Client: The target is the ribosomal subunit interface protein from Planctomycetota.

Target sequence: MELHIQTRRVNLDEATRELVERRFMFALDQFDGFVMNVDVILEDVNGPRGGVDKHCRVLASLRGGKYVKIEDQDADLISVVNRAADRLSQVVARELDRKRDKKGAHSSGSFAEEQQPE

Starting nanobody, with each chain numbered sequentially: QVQLQESGGGLVQAGGSLRLSCAASERISSDYAVGWFRQGPGKEREFAAAIVWSDGKTYYADSVKGRFTISRDNDKNTVYLQMNSLKPDDTAVYYCAALDPPSPPFLGVSELYDYWGQGTQVTVSS

Here is the predicted structure of the unmutated complex.
Amino acid sequence: MELHIQTRRVNLDEATRELVERRFMFALDQFDGFVMNVDVILEDVNGPRGGVDKHCRVLASLRGGKYVKIEDQDADLISVVNRAADRLSQVVARELDRKRDKKGAHSSGSFAEEQQPE
Amino acid sequence: QVQLQESGGGLVQAGGSLRLSCAASERISSDYAVGWFRQGPGKEREFAAAIVWSDGKTYYADSVKGRFTISRDNDKNTVYLQMNSLKPDDTAVYYCAALDPPSPPFLGVSELYDYWGQGTQVTVSS
């Protein structure tokens, strides 16, 4: 799995960058090479005004050609990262289970759909 | 809201050339990618070419490499696709799209692009 973290108007110190990397690695470790590329984009949309909006976009490619896109925002950077990682893990788990059913219906799109939590 | 508008499509003989333009209504961001996708009759939409705005790096599908050239005009928020040595198999609706921010491993994935033009028809006669 190749994991890349981009930042826009967010300055991550080394400890925070490592935390973010570990969080996504932990979220995806159980999927045994099913996830190929992950690009995490972190942005502070309010910038100099004292950001209450941290945006996190995650793009992931799955073996078999499907893709995942998660977008989330929060006032707190660590909170948005944790929630995005959880959401990503849930989508990937569902796609892996669907693929293991062998004769399951293939969606016409390349995106795996996120289901709303209850 | 950013709007993309393609132009320059038309009918051309095999072996001919055509130049497509993709104009953005405003600058999308400090860095983004513009991609060209095409959909031929009875075919899936496929990647043709992309350019990352900030560094000018270009990416091409194997089917068009050496024949198509993507470029940008820094002053006009416009991307061009120069198509040379056109073949009947190049007949398609050509769409421009933008991905903000760019993600190089994903530039060929149409479903990830945020902004889309309406498309322009290119028809190559034999």
């Amino acid at each position: 799995m190749e994991l890349h973290i981009q930042t826009r108007r967010v300055n991550l110190d080394e400890a925070t960058r490592e935390l973010v990397e570990r969080r996504f690695m932990f979220a995806l470790d159980q999927f045994d090479g099913f996830v190929m590329n992950v690009d995490v984009i972190l942005e502070d949309v309010n910038g100099p005004r004292g950001g209450v909006d941290k945006h996190c976009r995650v793009l992931a490619s799955l073996r078999g050609g499907k893709y995942v896109k998660i977008e989330d925002q929060d006032a707190d950077l660590i909170s948005v990262v944790n929630r995005a990682a959880d959401r990503l893990s849930q989508v990937v788990a569902r796609e892996l289970d669907r693929k293991r059913d062998k004769k399951g219906a293939h969606s016409s799109g390349s995106f795996a759909e996120e289901q709303q939590p209850e | 809201q950013v709007q993309l508008q393609e132009s320059g499509g038309g009918l051309v003989q095999a072996g001919g050339s055509l130049r497509l333009s993709c104009a953005a209504s405003e600058r999308i961001s400090s860095d983004y990618a513009v991609g060209w996708f095409r959909q031929g009759p009875g075919k899936e939409r496929e990647f043709a070419a992309a350019i990352v705005w900030s560094d000018g790096k270009t990416y091409y599908a194997d089917s068009v490499k050496g024949r198509f050239t993507i470029s940008r005009d820094n002053d006009k928020n416009t991307v061009y696709l120069q198509m040379n040595s056109l073949k009947p198999d190049d007949t398609a609706v050509y769409y421009c799209a933008a991905l903000d921010p760019p993600s190089p491993p994903f530039l060929g994935v149409s479903e990830l692009y945020d902004y889309w033009g309406q498309g322009t028809q290119v028809t190559v006669s034999s």

Consultant: All the structures and binding changes here are computed predictions, not measurements.

Client: In the first round, how would the binder mutation L112->W change engagement with the target?

Consultant: It greatly weakens predicted engagement. L112, in CDR3, rests against the target's L59 and F111, whereas the tryptophan variant has no reliable placement. The larger ring probably overfills a space suited to leucine. The starting design remains the parent, the best so far, on which the next mutation is made.

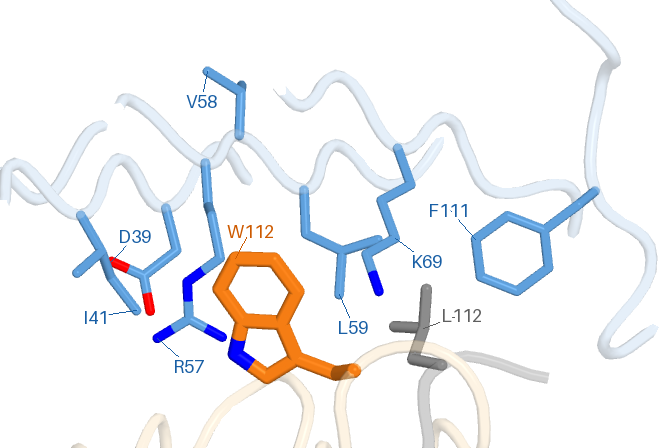
L112->W near target L59 and F111, with the old side chain gray, the new one orange and target residues blue. Each close-up shows one of several predicted models, with close polar atoms joined by dashes; the text counts only contacts that most of the models share.

Client: Does P105->T make this a weaker binder?

Consultant: No, it is predicted to be a stronger one, and it becomes the parent. Proline at this CDR3 position only grazes the target's N37, while threonine settles against it. Binder F106 also gains contact with target D39, and binder L112 gains a backbone hydrogen bond to target K69. Removing proline's backbone constraint may let the loop seat better.

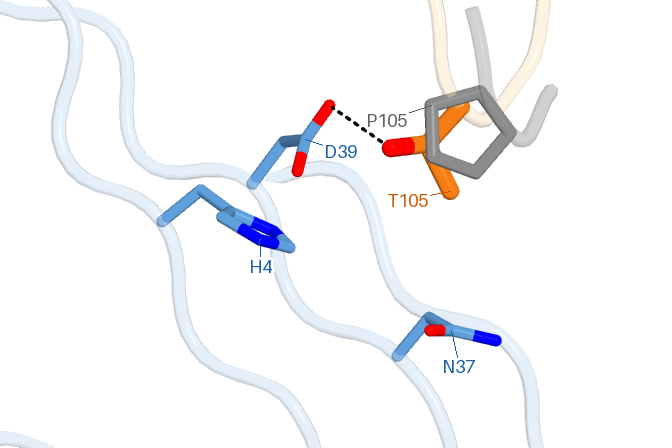
P105->T beside target H4, N37 and D39.

Client: Does F106->Q/E111->F strengthen the binder's hold?

Consultant: No, modelled binding gets much weaker, so the parent stays. In its CDR3, F106 lies across the target's N37, D39, L59, A60, S61 and Y67, and E111 hydrogen-bonds to target S110. The variant finds no dependable pose. Losing the aromatic ring is a plausible cause, but this round cannot separate the mutations.

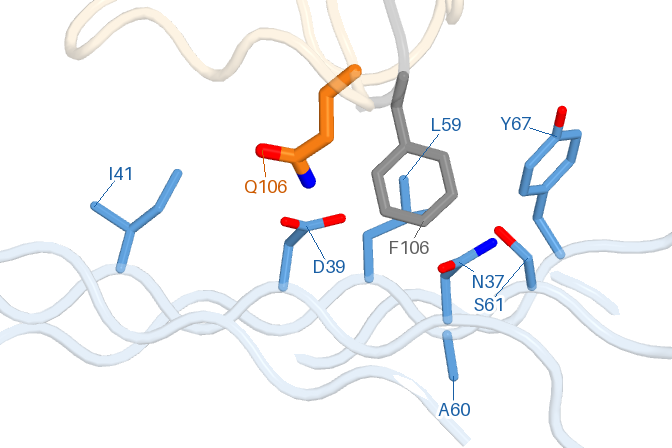
F106->Q among target N37, L59, S61 and Y67.

Client: How does V109->A affect the thermodynamic favourability of binding?

Consultant: It goes down in the prediction, so the parent keeps valine. Either side chain at this CDR3 position touches the target's Y67, but contacts shift elsewhere. Binder L112 leaves target L59, binder E111 loses its packing against target S110, and target R57 switches its salt bridge from binder D114 to D100. Binder D31 gains a salt bridge to target R8 but approaches the target's like-charged E43. The lost packing may outweigh the gains.

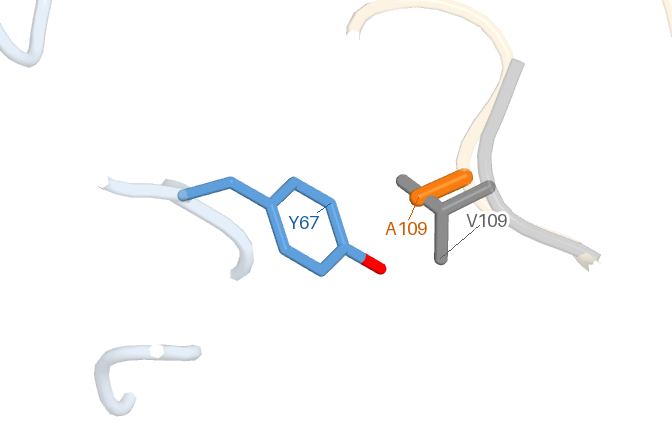
V109->A next to target Y67.

Client: What would P101->E/F106->H do to engagement?

Consultant: Computed engagement falls sharply, and neither mutation is kept. The parent's P101, in CDR3, sits against the target's I41 and R57, and its F106 covers the strands around target L59. The variant cannot be placed with confidence. Both mutations make packing residues more polar, so either could be responsible.

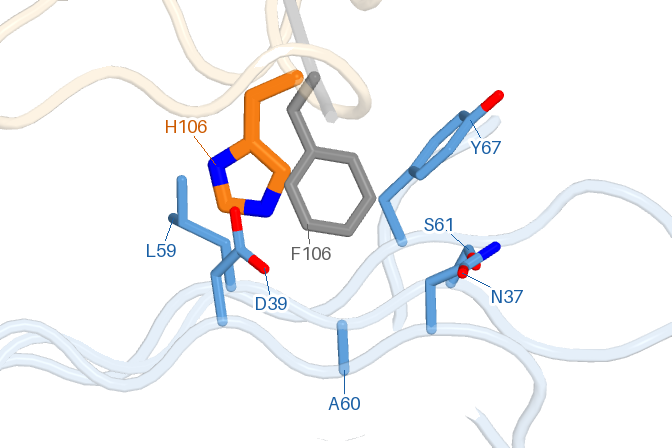
F106->H, with the variant laid onto the parent's pose, near target N37, L59 and Y67.

Client: Is the binder weaker with V52->L?

Consultant: Yes, it is predicted to be weaker, and the parent stands. Neither residue at this CDR2 position contacts the target consistently. Binder D31 gains salt bridges to target R8 and R9, as does binder D100 to target R57, yet binder L112 again loses target L59. The effect appears indirect, and extra salt bridges do not guarantee improvement.

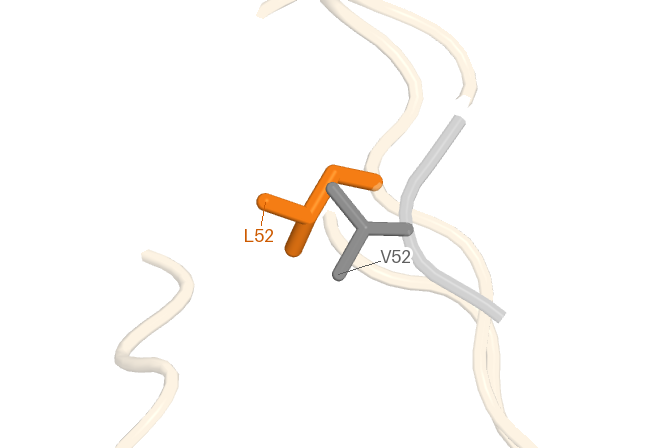
V52->L, with no target residue close enough to draw.

Client: Does F106->V tighten the hold on the target?

Consultant: No, expected binding is far weaker, so phenylalanine stays. Its broad contact with the target, including N37, L59 and Y67, gives way to an uncertain pose. Since valine is also hydrophobic, this single mutation suggests that the site needs the ring's reach and flat shape.

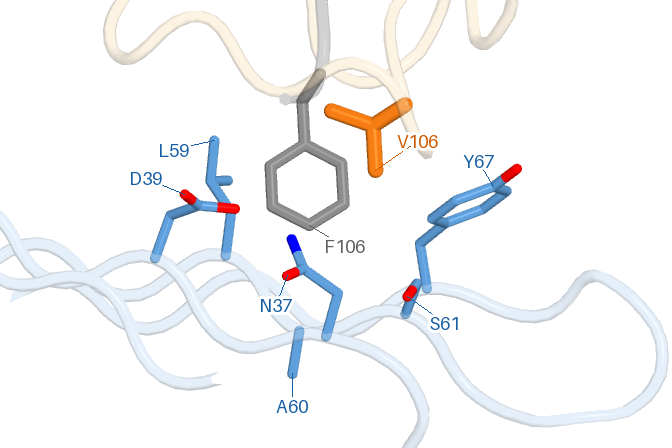
F106->V facing target N37, L59, A60 and Y67.

Client: What happens to the favourability of binding with V52->L/E111->P?

Consultant: It is predicted to go up, and both mutations enter the parent. Binder L52 still makes no lasting target contact. Binder position 111 trades glutamate's hydrogen bond and packing with target S110 for proline's packing against target G109. Because V52->L alone hurts the same parent, the gain points to E111->P, which may shape CDR3 to fit this target loop.

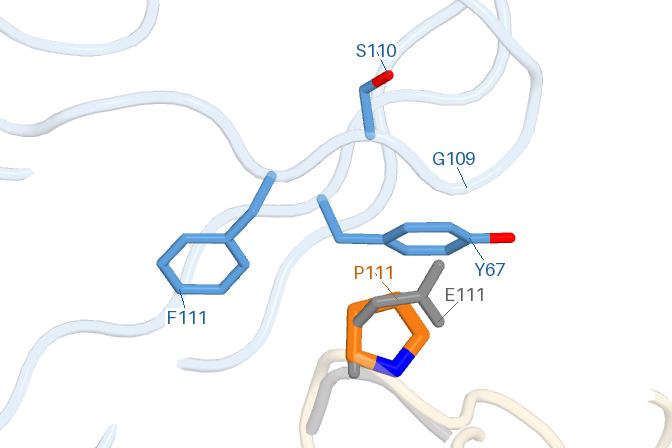
E111->P alongside target Y67, G109, S110 and F111.

Client: How would P101->V/T105->P change engagement?

Consultant: It weakens modelled engagement a great deal, and both are dropped. Binder V101 keeps contact with the target's I41 but exchanges R57 for Q6. Binder P105 still touches target N37, yet the backbone hydrogen bond from binder L112 to target K69 disappears. That bond arrives with T105 in the second round, so the reversal probably contributes, though valine may also cost something.

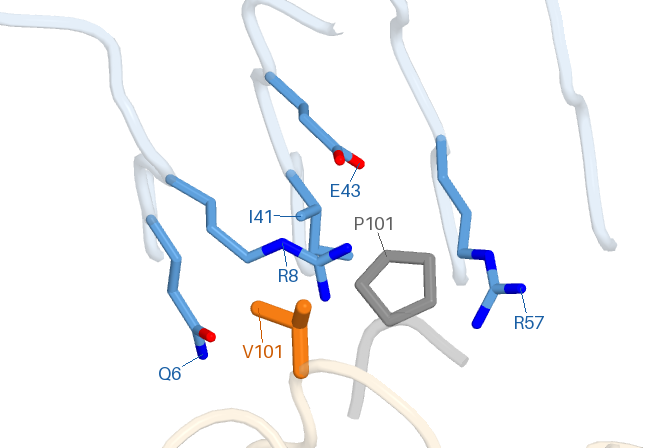
P101->V near target Q6, I41 and R57.

Client: Does D100->K make the nanobody a weaker binder?

Consultant: Yes, far weaker by prediction, so aspartate stays. The parent's D100, in CDR3, makes a backbone hydrogen bond to target R57, while the lysine variant has no convincing pose. With the target's R8 also nearby, a positive side chain is probably repelled.

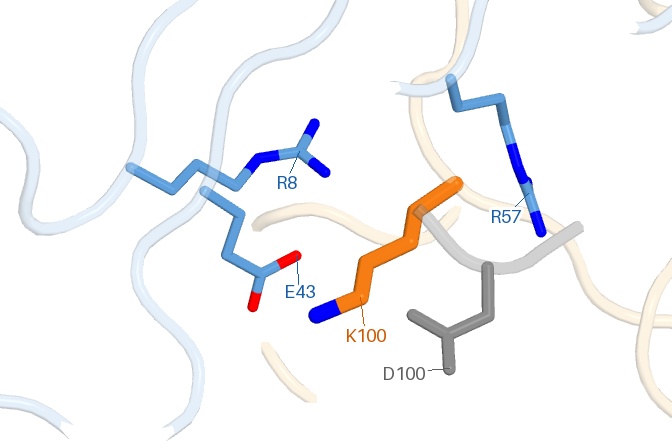
D100->K among target R8, E43 and R57.

Client: On the current parent, does V109->A strengthen the hold?

Consultant: Yes, it strengthens predicted binding, and alanine is carried forward. Like valine, it touches the target's Y67, and now binder P111 reaches that ring too. The smaller side chain may let proline move closer. The same mutation hurts when the binder has V52 and E111, so its value depends on the surrounding sequence.

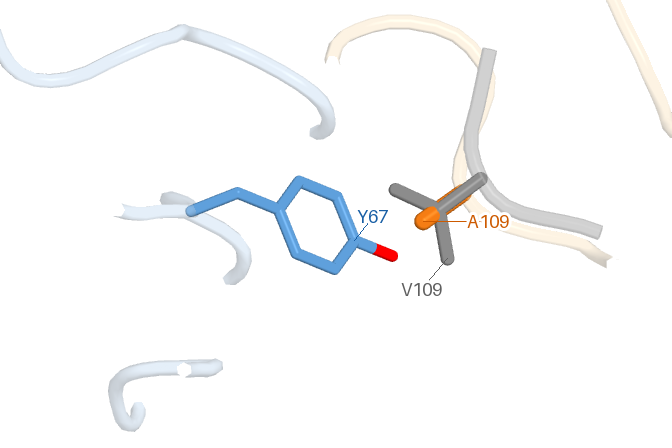
V109->A beside target Y67.

Client: How is the favourability of binding affected by D31->Y/P101->D?

Consultant: It is essentially unaffected in the prediction, and the parent is retained. In CDR1, D31's backbone hydrogen bond to target R8 gives way to tyrosine packing against that arginine. Binder P101 touches the target's R8, I41 and R57, whereas aspartate touches I41 and L59 and hydrogen-bonds to Q6, close to the like-charged D39. Binder D100 and P102 also gain packing against target R57 and Q6, respectively. Gains and costs may cancel.

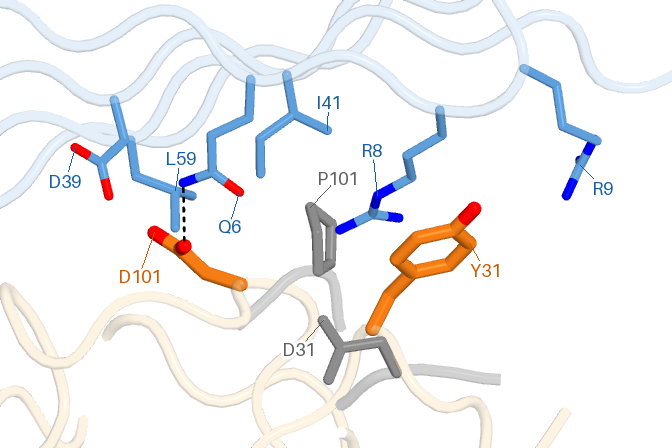
D31->Y/P101->D, with the parent laid onto the new pose, near target Q6, R8, D39 and I41.

Client: How would Y113->W alter engagement?

Consultant: It weakens computed engagement severely, so tyrosine stays. This CDR3 residue only brushes target K69, and tryptophan makes no consistent contact, although binder D31 gains a salt bridge to target R9. The contacts do not explain so large a loss.

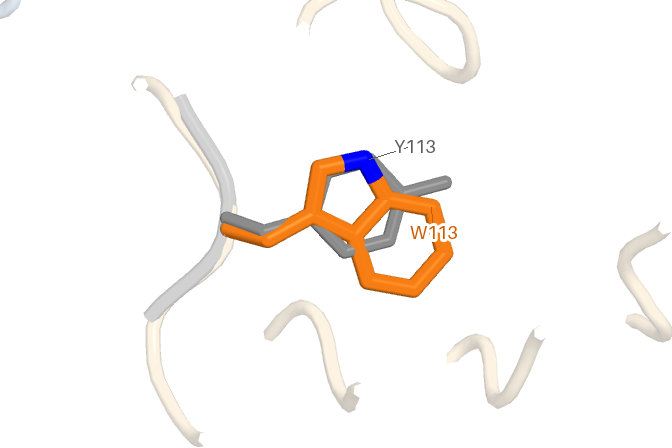
Y113->W, with no target residue near enough to show.

Client: Does F106->K weaken the binder?

Consultant: Yes, predicted binding is much weaker, and the parent is unchanged. Phenylalanine spans the target patch around L59, A60 and Y67, but with lysine no trustworthy pose emerges. A flexible, charged chain probably cannot replace the ring's flat surface, even with the target's acidic D39 nearby.

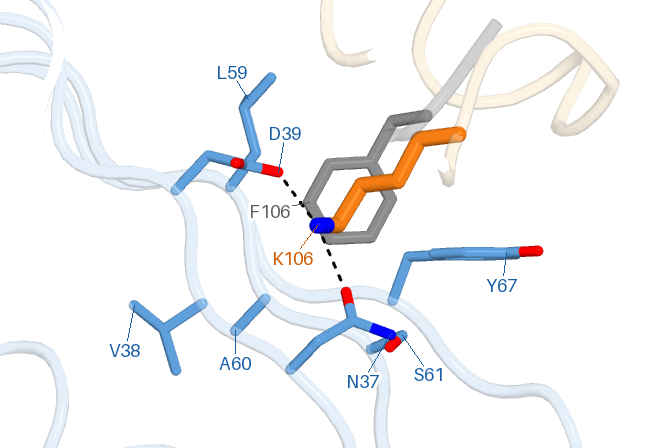
F106->K near target D39, L59, A60 and Y67.

Client: Does D31->Q give a firmer hold?

Consultant: No, modelled binding gets far weaker, so D31 remains. Its backbone hydrogen bond to target R8 is replaced by glutamine hydrogen-bonding and packing with the same residue. Losing negative charge near the target's R8 and R9 might matter, but uncharged tyrosine is tolerated alongside P101->D, so the cause is uncertain.

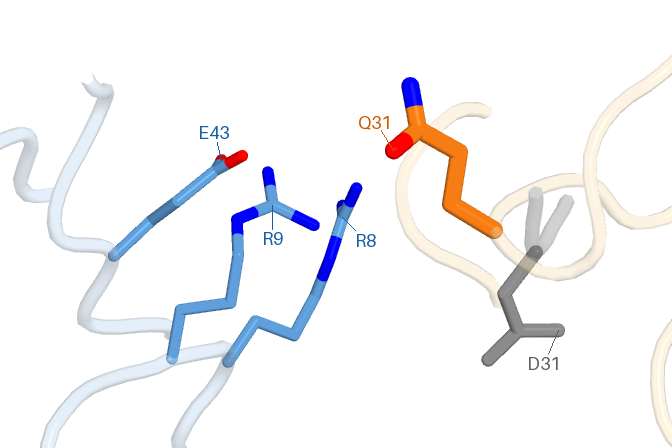
D31->Q beside target R8, R9 and E43.

Client: How does the favourability of binding respond to A109->Y?

Consultant: It is expected to drop steeply, and alanine is kept. Tyrosine still touches the target's Y67, but binder P111 no longer does. As with valine here, the larger side chain seems to keep proline away from that ring.

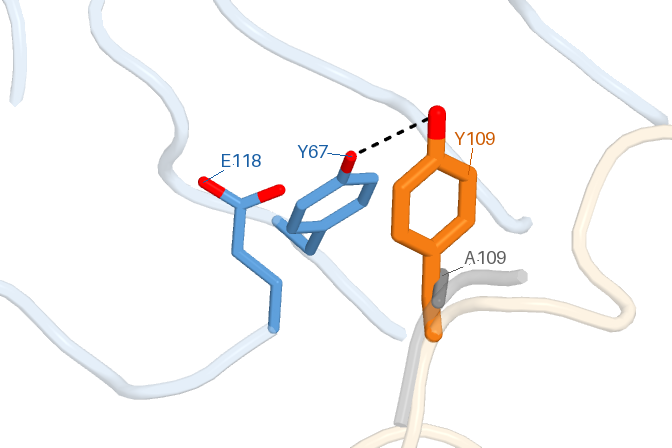
A109->Y near target Y67 and E118.

Client: How would D31->L/P101->Q change engagement?

Consultant: It greatly weakens predicted engagement, so neither is adopted. The parent's D31 and P101 both meet target R8, with P101 also against the target's I41 and R57. The variant has no reliable pose, and the loss cannot be assigned to either mutation alone.

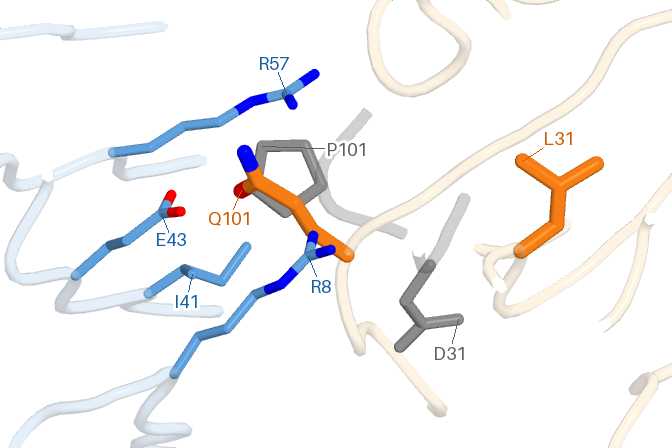
D31->L/P101->Q around target R8, I41 and R57.

Client: Which design is best overall?

Consultant: The one carrying V52->L/P105->T/V109->A/E111->P. It has a confidently modelled interface and is predicted to bind far better than the start.

Final sequence: QVQLQESGGGLVQAGGSLRLSCAASERISSDYAVGWFRQGPGKEREFAAAILWSDGKTYYADSVKGRFTISRDNDKNTVYLQMNSLKPDDTAVYYCAALDPPSPTFLGASPLYDYWGQGTQVTVSS

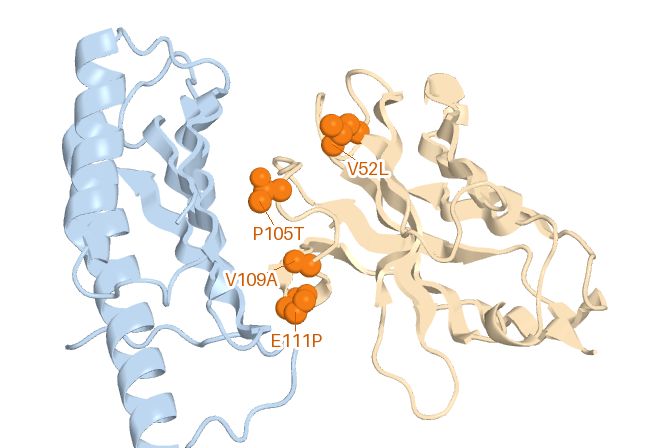
The whole final complex, with the target pale blue, the binder pale orange and side chains that differ from the start as orange spheres.

Client: What does this target want from a binder?

Consultant: The predictions favour a CDR3 fitted closely across the target's strands. At its centre is the ring of binder F106, on the patch around target L59 and Y67. Binder L112 supplies a medium-sized hydrophobic side chain against the target's L59, Y67 and F111, plus a backbone hydrogen bond to K69. Threonine suits binder position 105, against target N37, and a small alanine at 109 works with proline at 111 so that both reach target Y67.

Around that core, the predictions favour acidic residues facing the target's basic ones: binder D100 pairs with R8, and binder D114 with R57 and K69. They also favour keeping the binder's D31, P101 and Y113, though the reasons are less clear, while L52 shows no benefit alone. In the binder, they argue against replacing the ring at 106, putting positive charge at 100, or adding bulk at 109, 112 or 113.